Biochemist: The target is the bacterial co-chaperonin GroES.

Target sequence: MNLKPLGDRIVIEPLSKEEREGKTTSGIVIPDTAEKERPEEGKVVAVGPGKMSEDGRIIPMSLKIGARVLFTKYGPHEVKVEGKEYLIAREEDVLAVIE

Starting minibinder sequence: GVEREARRILRETLAIPRAMPRIVEAHAEILGLSPGQTEAVRRRAHRHERRVIRERVAALKASPERAFREAGEEIERRVLLQ

Modelled complex:
């Protein structure tokens, strides 16, 4: 089933805890705050058409499908599609892009 | 019950402003940011934080349950109007 975000929404496939820990343990130890307050990481798998401005024009999205992003747990909403977990977020919930 | 859930949401939402500086620090660490880049992330994080809290308050105040409406009003007084 395709999940098509509307407006300025995006769909993020979050990295599992093991995937994140594999990256962080490979050479750099995250400080004590990383346990609960660290940013979440994921991959953008769908992007909405953009927010409509007051004059009816579409404000273009900056994020592209495939982008790796960091975000907080506070913005996105969890959704399950056919047993797989995704996050729906606004573009501005993304605080940084990993190249 | 409803009252216990409302208190939990209140507590969790009030904790967001204290957590956000640590989250910004983690972004800076993961990405190796300069001080100027870190400040840019801090400003974006502040806008994000306020939007999240405003949206939660609006949802709580729209609830048919009095306990949720009261929690939303309390968050608004303590975070958004201060």
């Amino acid at each position: 089933m395709n999940l098509k975000p509307l407006g300025d929404r995006i769909v993020i496939e979050p990295l599992s805890k093991e995937e994140r820990e594999g990256k962080t343990t490979s050479g750099i130890v995250i400080p004590d705050t990383a346990e609960k307050e660290r940013p979440e990481e994921g991959k953008v798998v769908a992007v909405g058409p953009g927010k409509m401005s007051e004059d009816g024009r579409i404000i273009p999205m900056s994020l592209k499908i495939g982008a790796r992003v960091l975000f907080t747990k506070y913005g996105p909403h969890e959704v399950k599609v056919e047993g797989k977990e995704y996050l729906i977020a606004r573009e501005e919930d993304v605080l940084a892009v990993i190249e | 019950g409803v009252e216990r859930e409302a208190r939990r949401i209140l507590r969790e939402t009030l904790a967001i402003p204290r957590a956000m500086p640590r989250i910004v620090e983690a972004h800076a660490e993961i990405l190796g940011l300069s001080p100027g880049q870190t400040e840019a992330v801090r400003r974006r994080a502040h806008r994000h934080e306020r939007r999240v809290i405003r949206e939660r308050v609006a949802a709580l105040k729209a609830s048919p349950e009095r306990a949720f409406r009261e929690a939303g009003e309390e968050i608004e007084r303590r975070v958004l109007l201060q």

Structural biologist: All structures and binding outcomes here are computed predictions, not measurements.

Biochemist: With the starting binder as the reference, evaluate asparagine in place of both Met20 and Arg51.

Structural biologist: Met20 rests against target Thr72 and Tyr74, while Arg51 forms salt bridges with target Glu92 and Asp93. The variant probably underperforms the reference by far. No reliable bound arrangement emerges, perhaps because short, neutral asparagine replaces neither the nonpolar bulk nor the charge.

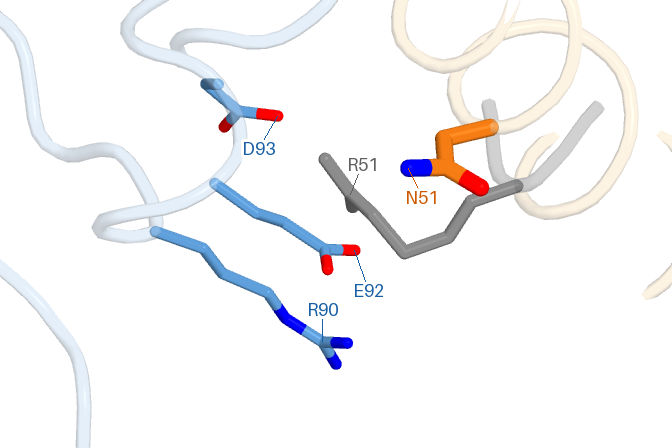
Asparagine in place of binder Arg51 is overlaid on the earlier pose, with the old side chain gray, the new one orange and target Arg90, Glu92 and Asp93 blue. The close-ups each come from a single predicted structure, whose polar contacts are dashed; some don't hold up in repeat predictions, and the text doesn't count them.

Biochemist: Is binding enhanced by leucine in place of His27 and glycine in place of Glu55?

Structural biologist: His27 lies against target Pro39, Leu70 and Leu95, and Glu55 pairs with target Arg90. Predicted binding is greatly enhanced, and this variant becomes the reference. Leu27 touches the same patch, Gly55 loses the salt bridge, and binder Arg44 gains contact with target Glu92. Leucine plausibly suits that nonpolar patch better than histidine, though neither edit is isolated.

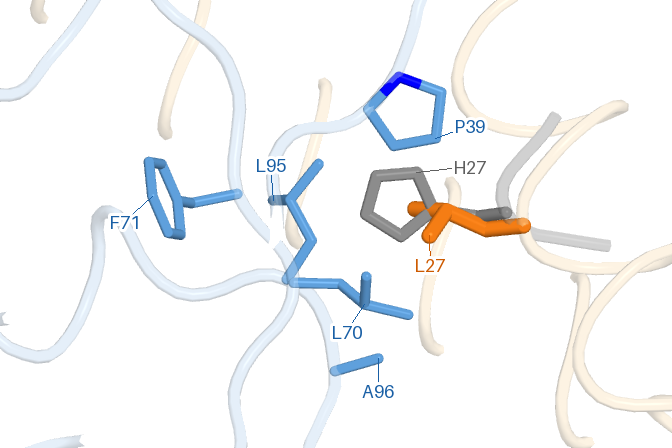
Leucine in place of binder His27 is shown with target Pro39, Leu70 and Leu95.

Biochemist: Would serine in place of Ile16 and tyrosine in place of the binder's Ile30 be preferred?

Structural biologist: Ile16 touches target Tyr74, and binder Ile30 meets the target's own Ile30 and Pro39. The reference is predicted to bind far better. The variant's placement is uncertain; serine may cover too little of the target's ring, or tyrosine may crowd its neighbours.

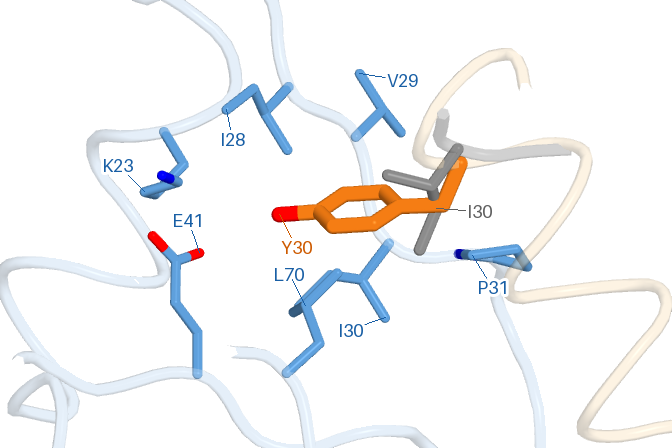
Tyrosine in place of binder Ile30 is overlaid on the earlier pose near target Ile30, Pro31 and Leu70.

Biochemist: What would you expect from methionine in place of Arg22 and lysine in place of Arg44?

Structural biologist: Arg22 forms a salt bridge with target Glu37, and Arg44 hydrogen-bonds to the target backbone at Glu91 and Val94. Expect much weaker binding. No dependable complex is predicted. Methionine removes a charge, while lysine keeps one but may not reproduce arginine's spread of hydrogen bonds.

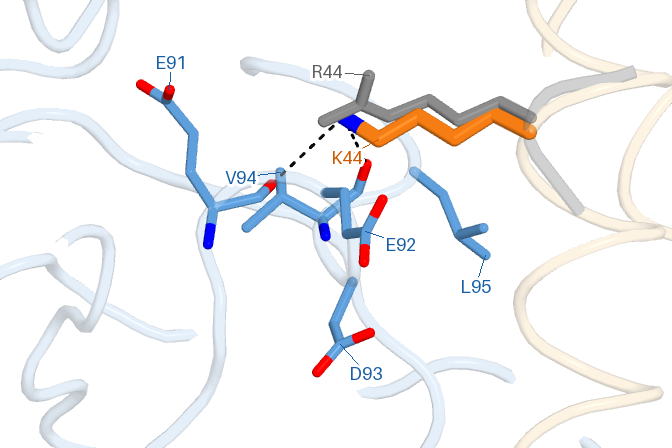
Lysine in place of binder Arg44 appears beside target Glu91 through Leu95.

Biochemist: Summarise the consequence of tryptophan in place of Met20 and methionine in place of Leu27.

Structural biologist: Met20 contacts target Thr72 and Tyr74, and Leu27 covers target Pro39, Leu70 and Leu95. Predicted binding is sharply reduced, with no trustworthy placement. Both new residues are hydrophobic, so the difficulty may be size or shape.

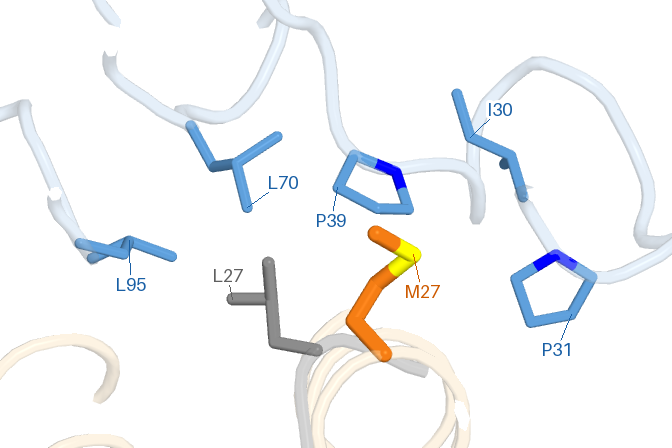
Methionine in place of binder Leu27 is overlaid on the earlier pose near target Pro39, Leu70 and Leu95.

Biochemist: How do leucine in place of Ala19 and proline in place of Arg22 compare with the reference?

Structural biologist: Ala19 grazes target Lys36, Glu37 and Tyr74, and Arg22 pairs with that glutamate. The variant probably falls far short of the reference. Its contacts are unresolved, but proline could disrupt the binder's first helix, and leucine may need more room than alanine.

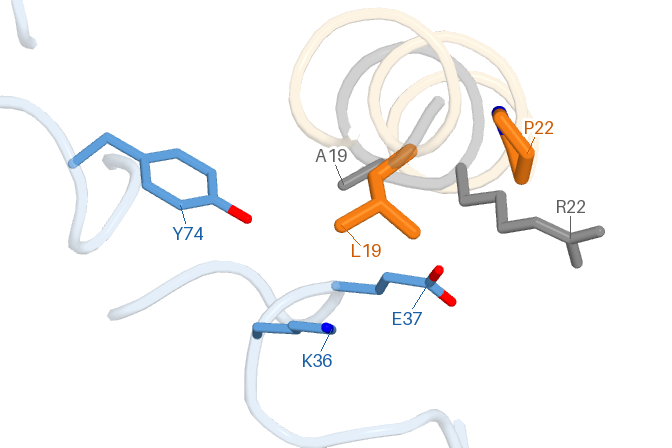
Leucine and proline in place of binder Ala19 and Arg22 are overlaid on the earlier pose near target Lys36, Glu37 and Tyr74.

Biochemist: Do leucine in place of Met20 and lysine in place of Arg22 enhance binding?

Structural biologist: Met20 leans on target Thr72 and Tyr74, and Arg22 on target Glu37. Predicted binding is greatly diminished, and the variant finds no convincing position. Both edits are conservative, so precise reach or shape may matter at one or both sites.

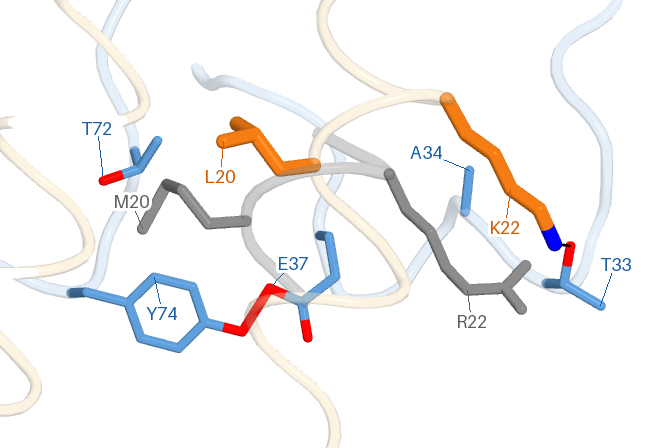
Leucine and lysine in place of binder Met20 and Arg22 are shown with target Glu37, Thr72 and Tyr74.

Biochemist: Would alanine in place of Gly36 and glutamate in place of Gly55 be preferred?

Structural biologist: Both glycines sit in the binder's second helix without lasting target contact. Yes, the variant is predicted to bind better, and it becomes the reference. Glu55 recovers its salt bridge with target Arg90, and binder Ala19 settles against target Glu37 and Tyr74. Ala36 makes no consistent contact but may steady the helix, so either edit could contribute.

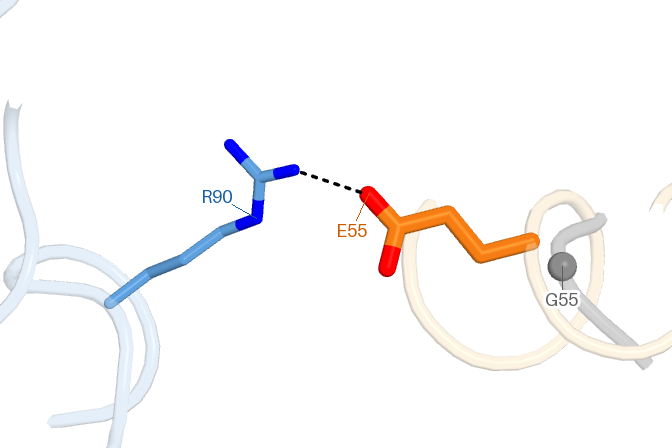
Glutamate in place of binder Gly55 is shown with target Arg90.

Biochemist: What should I expect from valine in place of Leu27 and alanine in place of Arg44?

Structural biologist: Both touch target Leu95; Leu27 also meets target Pro39 and Leu70, while Arg44 bonds to the target backbone. Expect far weaker binding. Val27 no longer reaches Leu95, and Ala44 only brushes it, without the backbone bonds. The binder shifts, and its Ala19, Met20 and Ile30 also lose contacts, suggesting that the shorter side chains anchor it poorly.

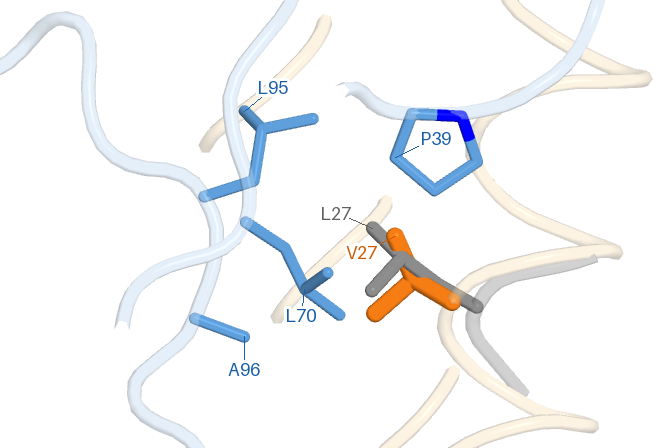
Valine in place of binder Leu27 appears with target Pro39, Leu70 and Leu95.

Biochemist: Sum up the effect of serine in place of Ile23 and threonine in place of His48.

Structural biologist: Ile23 touches target Glu37, Pro39 and Thr72, and His48 hydrogen-bonds to target Thr72 and Asp93. Modelled binding is greatly reduced. Ser23 bonds to the Glu37 backbone and Thr48 to Asp93, but neither reaches Thr72. Those polar contacts apparently cannot make up for the lost packing and histidine's bridging.

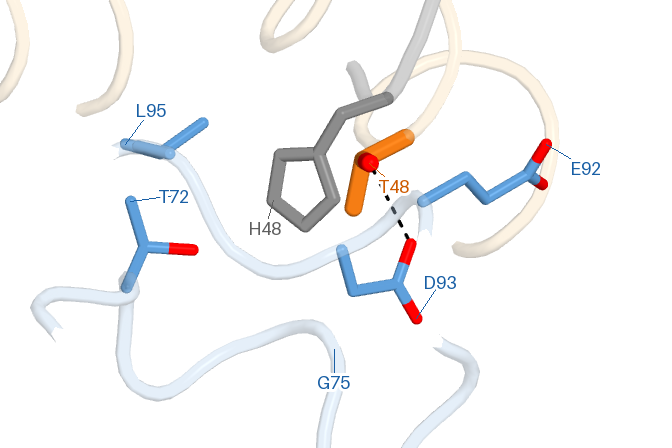
Threonine in place of binder His48 is shown with target Thr72, Asp93 and Leu95.

Biochemist: Evaluate aspartate in place of Ala19 and arginine in place of Ala58.

Structural biologist: Ala19 sits against target Glu37 and Tyr74, while Ala58 has no stable partner on the target. The variant probably underperforms the reference. Asp19 hydrogen-bonds to Tyr74 but brings negative charge close to Glu37. That repulsion may outweigh both the new bond and a regained salt bridge from binder Arg22 to Glu37. Arg58 gains no lasting contact.

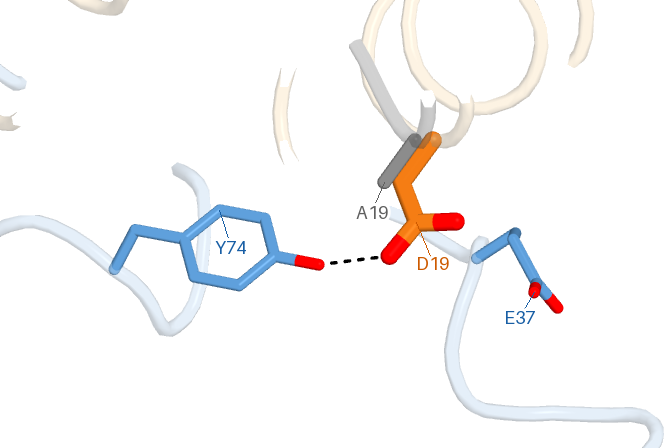
Aspartate in place of binder Ala19 appears beside target Glu37 and Tyr74.

Biochemist: Is binding enhanced by asparagine in place of Ile16 and glutamine in place of Ala45?

Structural biologist: Ile16 contacts target Tyr74, and Ala45 contacts target Leu95. Computed binding is greatly diminished. The complex is too uncertain to describe, but polar amides plausibly suit these hydrophobic contacts poorly.

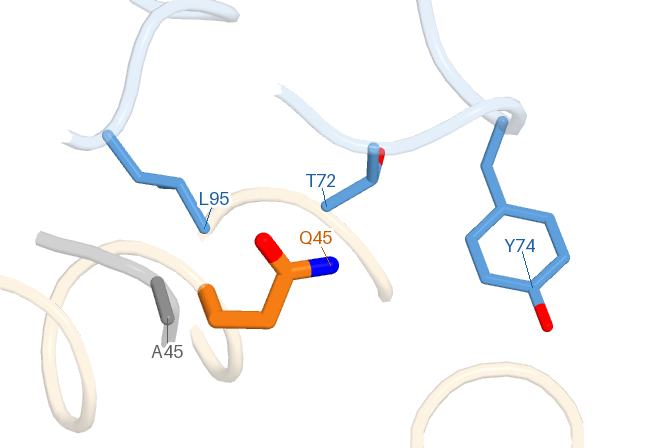
Glutamine in place of binder Ala45 is overlaid on the earlier pose near target Thr72, Tyr74 and Leu95.

Biochemist: Would glutamine in place of Arg44 and methionine in place of Glu55 be preferred over the reference?

Structural biologist: Arg44 holds the target backbone at Glu91 and Val94, and Glu55 pairs with target Arg90. No, the reference is expected to bind far better. The variant cannot be placed reliably; removing both charged groups may loosen the second helix's hold.

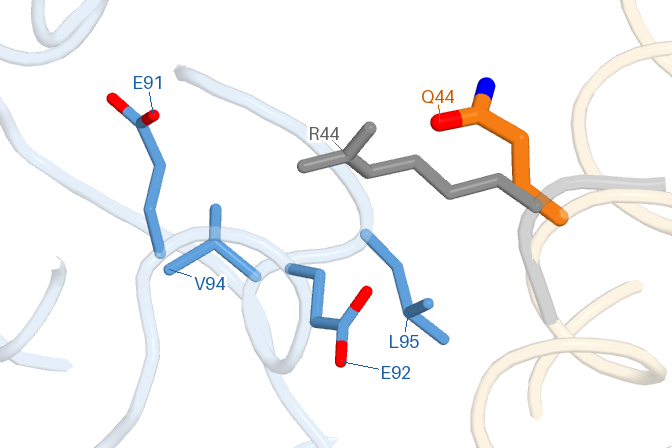
Glutamine in place of binder Arg44 is overlaid on the earlier pose near target Glu91, Val94 and Leu95.

Biochemist: What would you expect from histidine in place of Arg22 and isoleucine in place of Leu27?

Structural biologist: In this reference, Arg22 hydrogen-bonds to the backbone of target Glu35, and Leu27 covers target Pro39, Leu70 and Leu95. Expect stronger binding, probably; this variant becomes the reference. His22 only skims target Glu35 and Glu37, while Ile27 keeps leucine's partners. Binder Leu31 gains contact with target Ile98, and binder His48 with Leu95, though binder Ala19 leaves target Tyr74. Isoleucine's branching may seat its neighbours more snugly, but the two edits cannot be separated.

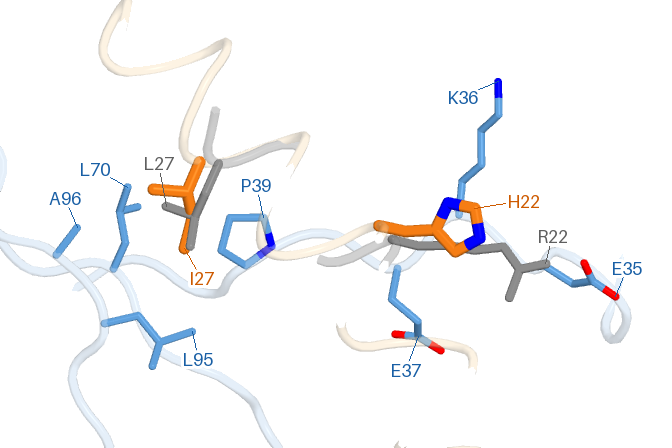
Histidine and isoleucine in place of binder Arg22 and Leu27 are shown with target Glu35, Glu37, Pro39, Leu70 and Leu95.

Biochemist: Summarise the consequence of glutamate in place of Leu31 and valine in place of Arg44.

Structural biologist: Leu31 lies against target Leu70 and Ile98, and Arg44 bonds to the target backbone. Predicted binding is much reduced, leaving no credible arrangement. Glutamate would put charge against a nonpolar surface, and valine's side chain cannot donate hydrogen bonds; either could be responsible.

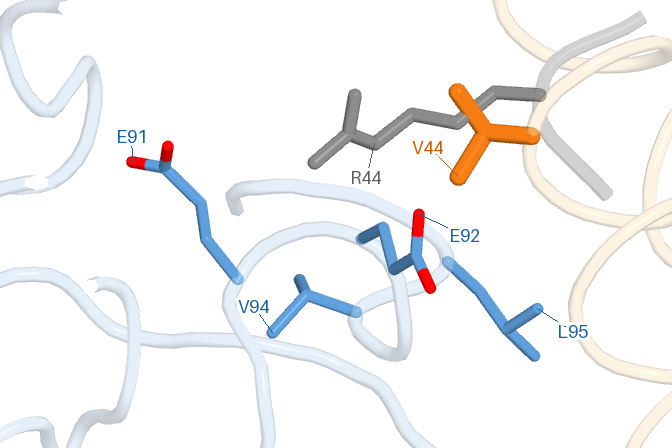
Valine in place of binder Arg44 appears with target Glu91, Val94 and Leu95.

Biochemist: Evaluate lysine in place of both Arg44 and His48.

Structural biologist: Arg44 bonds to the backbone of target Glu91 and Val94, and His48 links target Thr72 and Asp93. The variant probably underperforms the reference by a wide margin. Lys44 keeps the Val94 bond but loses Glu91. Lys48 forms a salt bridge with Asp93 and bonds to the backbone of target Tyr74, but loses Thr72, and binder Met20 slips off Tyr74. Positive charge alone seems a poor substitute for the original geometry.

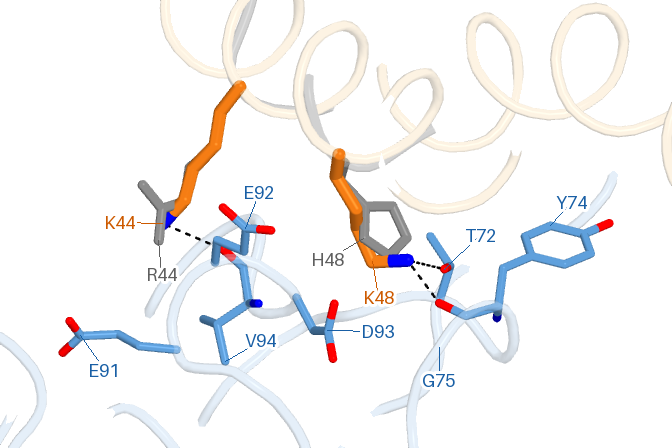
Lysines in place of binder Arg44 and His48 are shown with target Thr72, Tyr74, Glu91, Asp93 and Val94.

Biochemist: Is binding enhanced by phenylalanine in place of Ala45 and aspartate in place of Arg51?

Structural biologist: Ala45 touches target Leu95, and Arg51 pairs with target Glu92 and Asp93 beside target Arg90. No, predicted binding is greatly diminished. There is no dependable pose to inspect, but phenylalanine may crowd Leu95, and aspartate may repel the acidic pair.

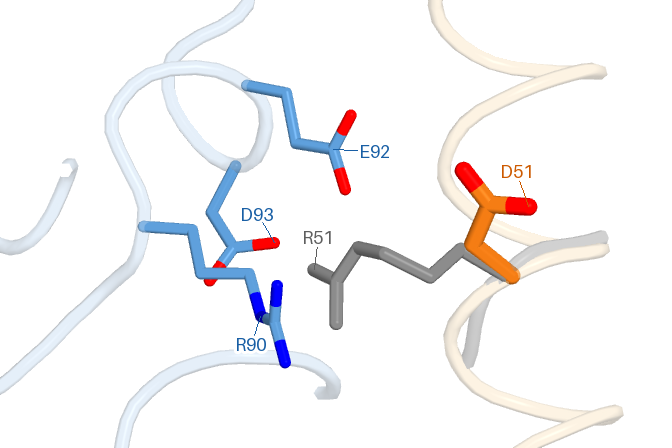
Aspartate in place of binder Arg51 is overlaid on the earlier pose near target Arg90, Glu92 and Asp93.

Biochemist: Which design comes out best overall?

Structural biologist: It has histidine in place of Arg22, isoleucine in place of His27 and alanine in place of Gly36, with Glu55 restored. It is predicted to bind far better than the starting binder, through a confidently modelled interface.

Final sequence: GVEREARRILRETLAIPRAMPHIVEAIAEILGLSPAQTEAVRRRAHRHERRVIRERVAALKASPERAFREAGEEIERRVLLQ

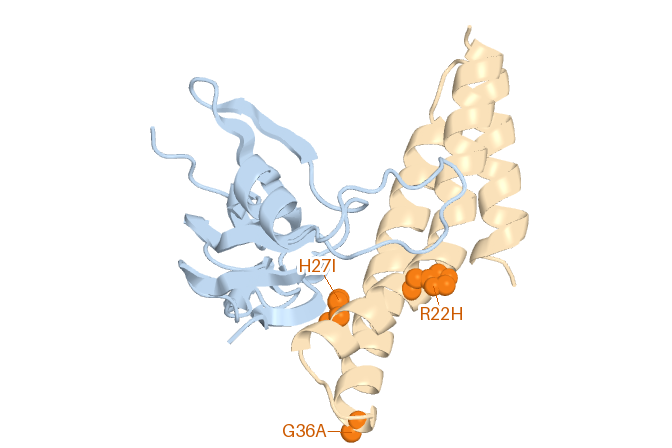
The whole final complex shows the target in pale blue, the binder in pale orange and side chains that differ from the start as orange spheres.

Biochemist: What does this target want from a binder?

Structural biologist: On the binder's first helix, the predictions favor a closely fitted nonpolar face. Isoleucine or leucine at position 27 covers target Pro39, Leu70 and Leu95, flanked by binder Ile23, Ile30 and Leu31. Binder Ile16 and Met20 meet target Tyr74, and a small, uncharged residue at 19 suits target Glu37.

On the second helix, they favor specific polar partners: Arg44 for the target backbone at Glu91 and Val94, His48 for target Thr72 and Asp93, Arg51 for target Glu92 and Asp93, and Glu55 for target Arg90. Binder Ala45 stays small against target Leu95.

Because the edits come in pairs, individual preferences remain inferences. Still, every variant replacing binder Arg44 is predicted to bind far worse, even with lysine, as is every variant replacing Met20. The predictions also favor avoiding polar residues on the nonpolar face, acids beside the target's acids, extra bulk at binder position 45 and proline within the first helix.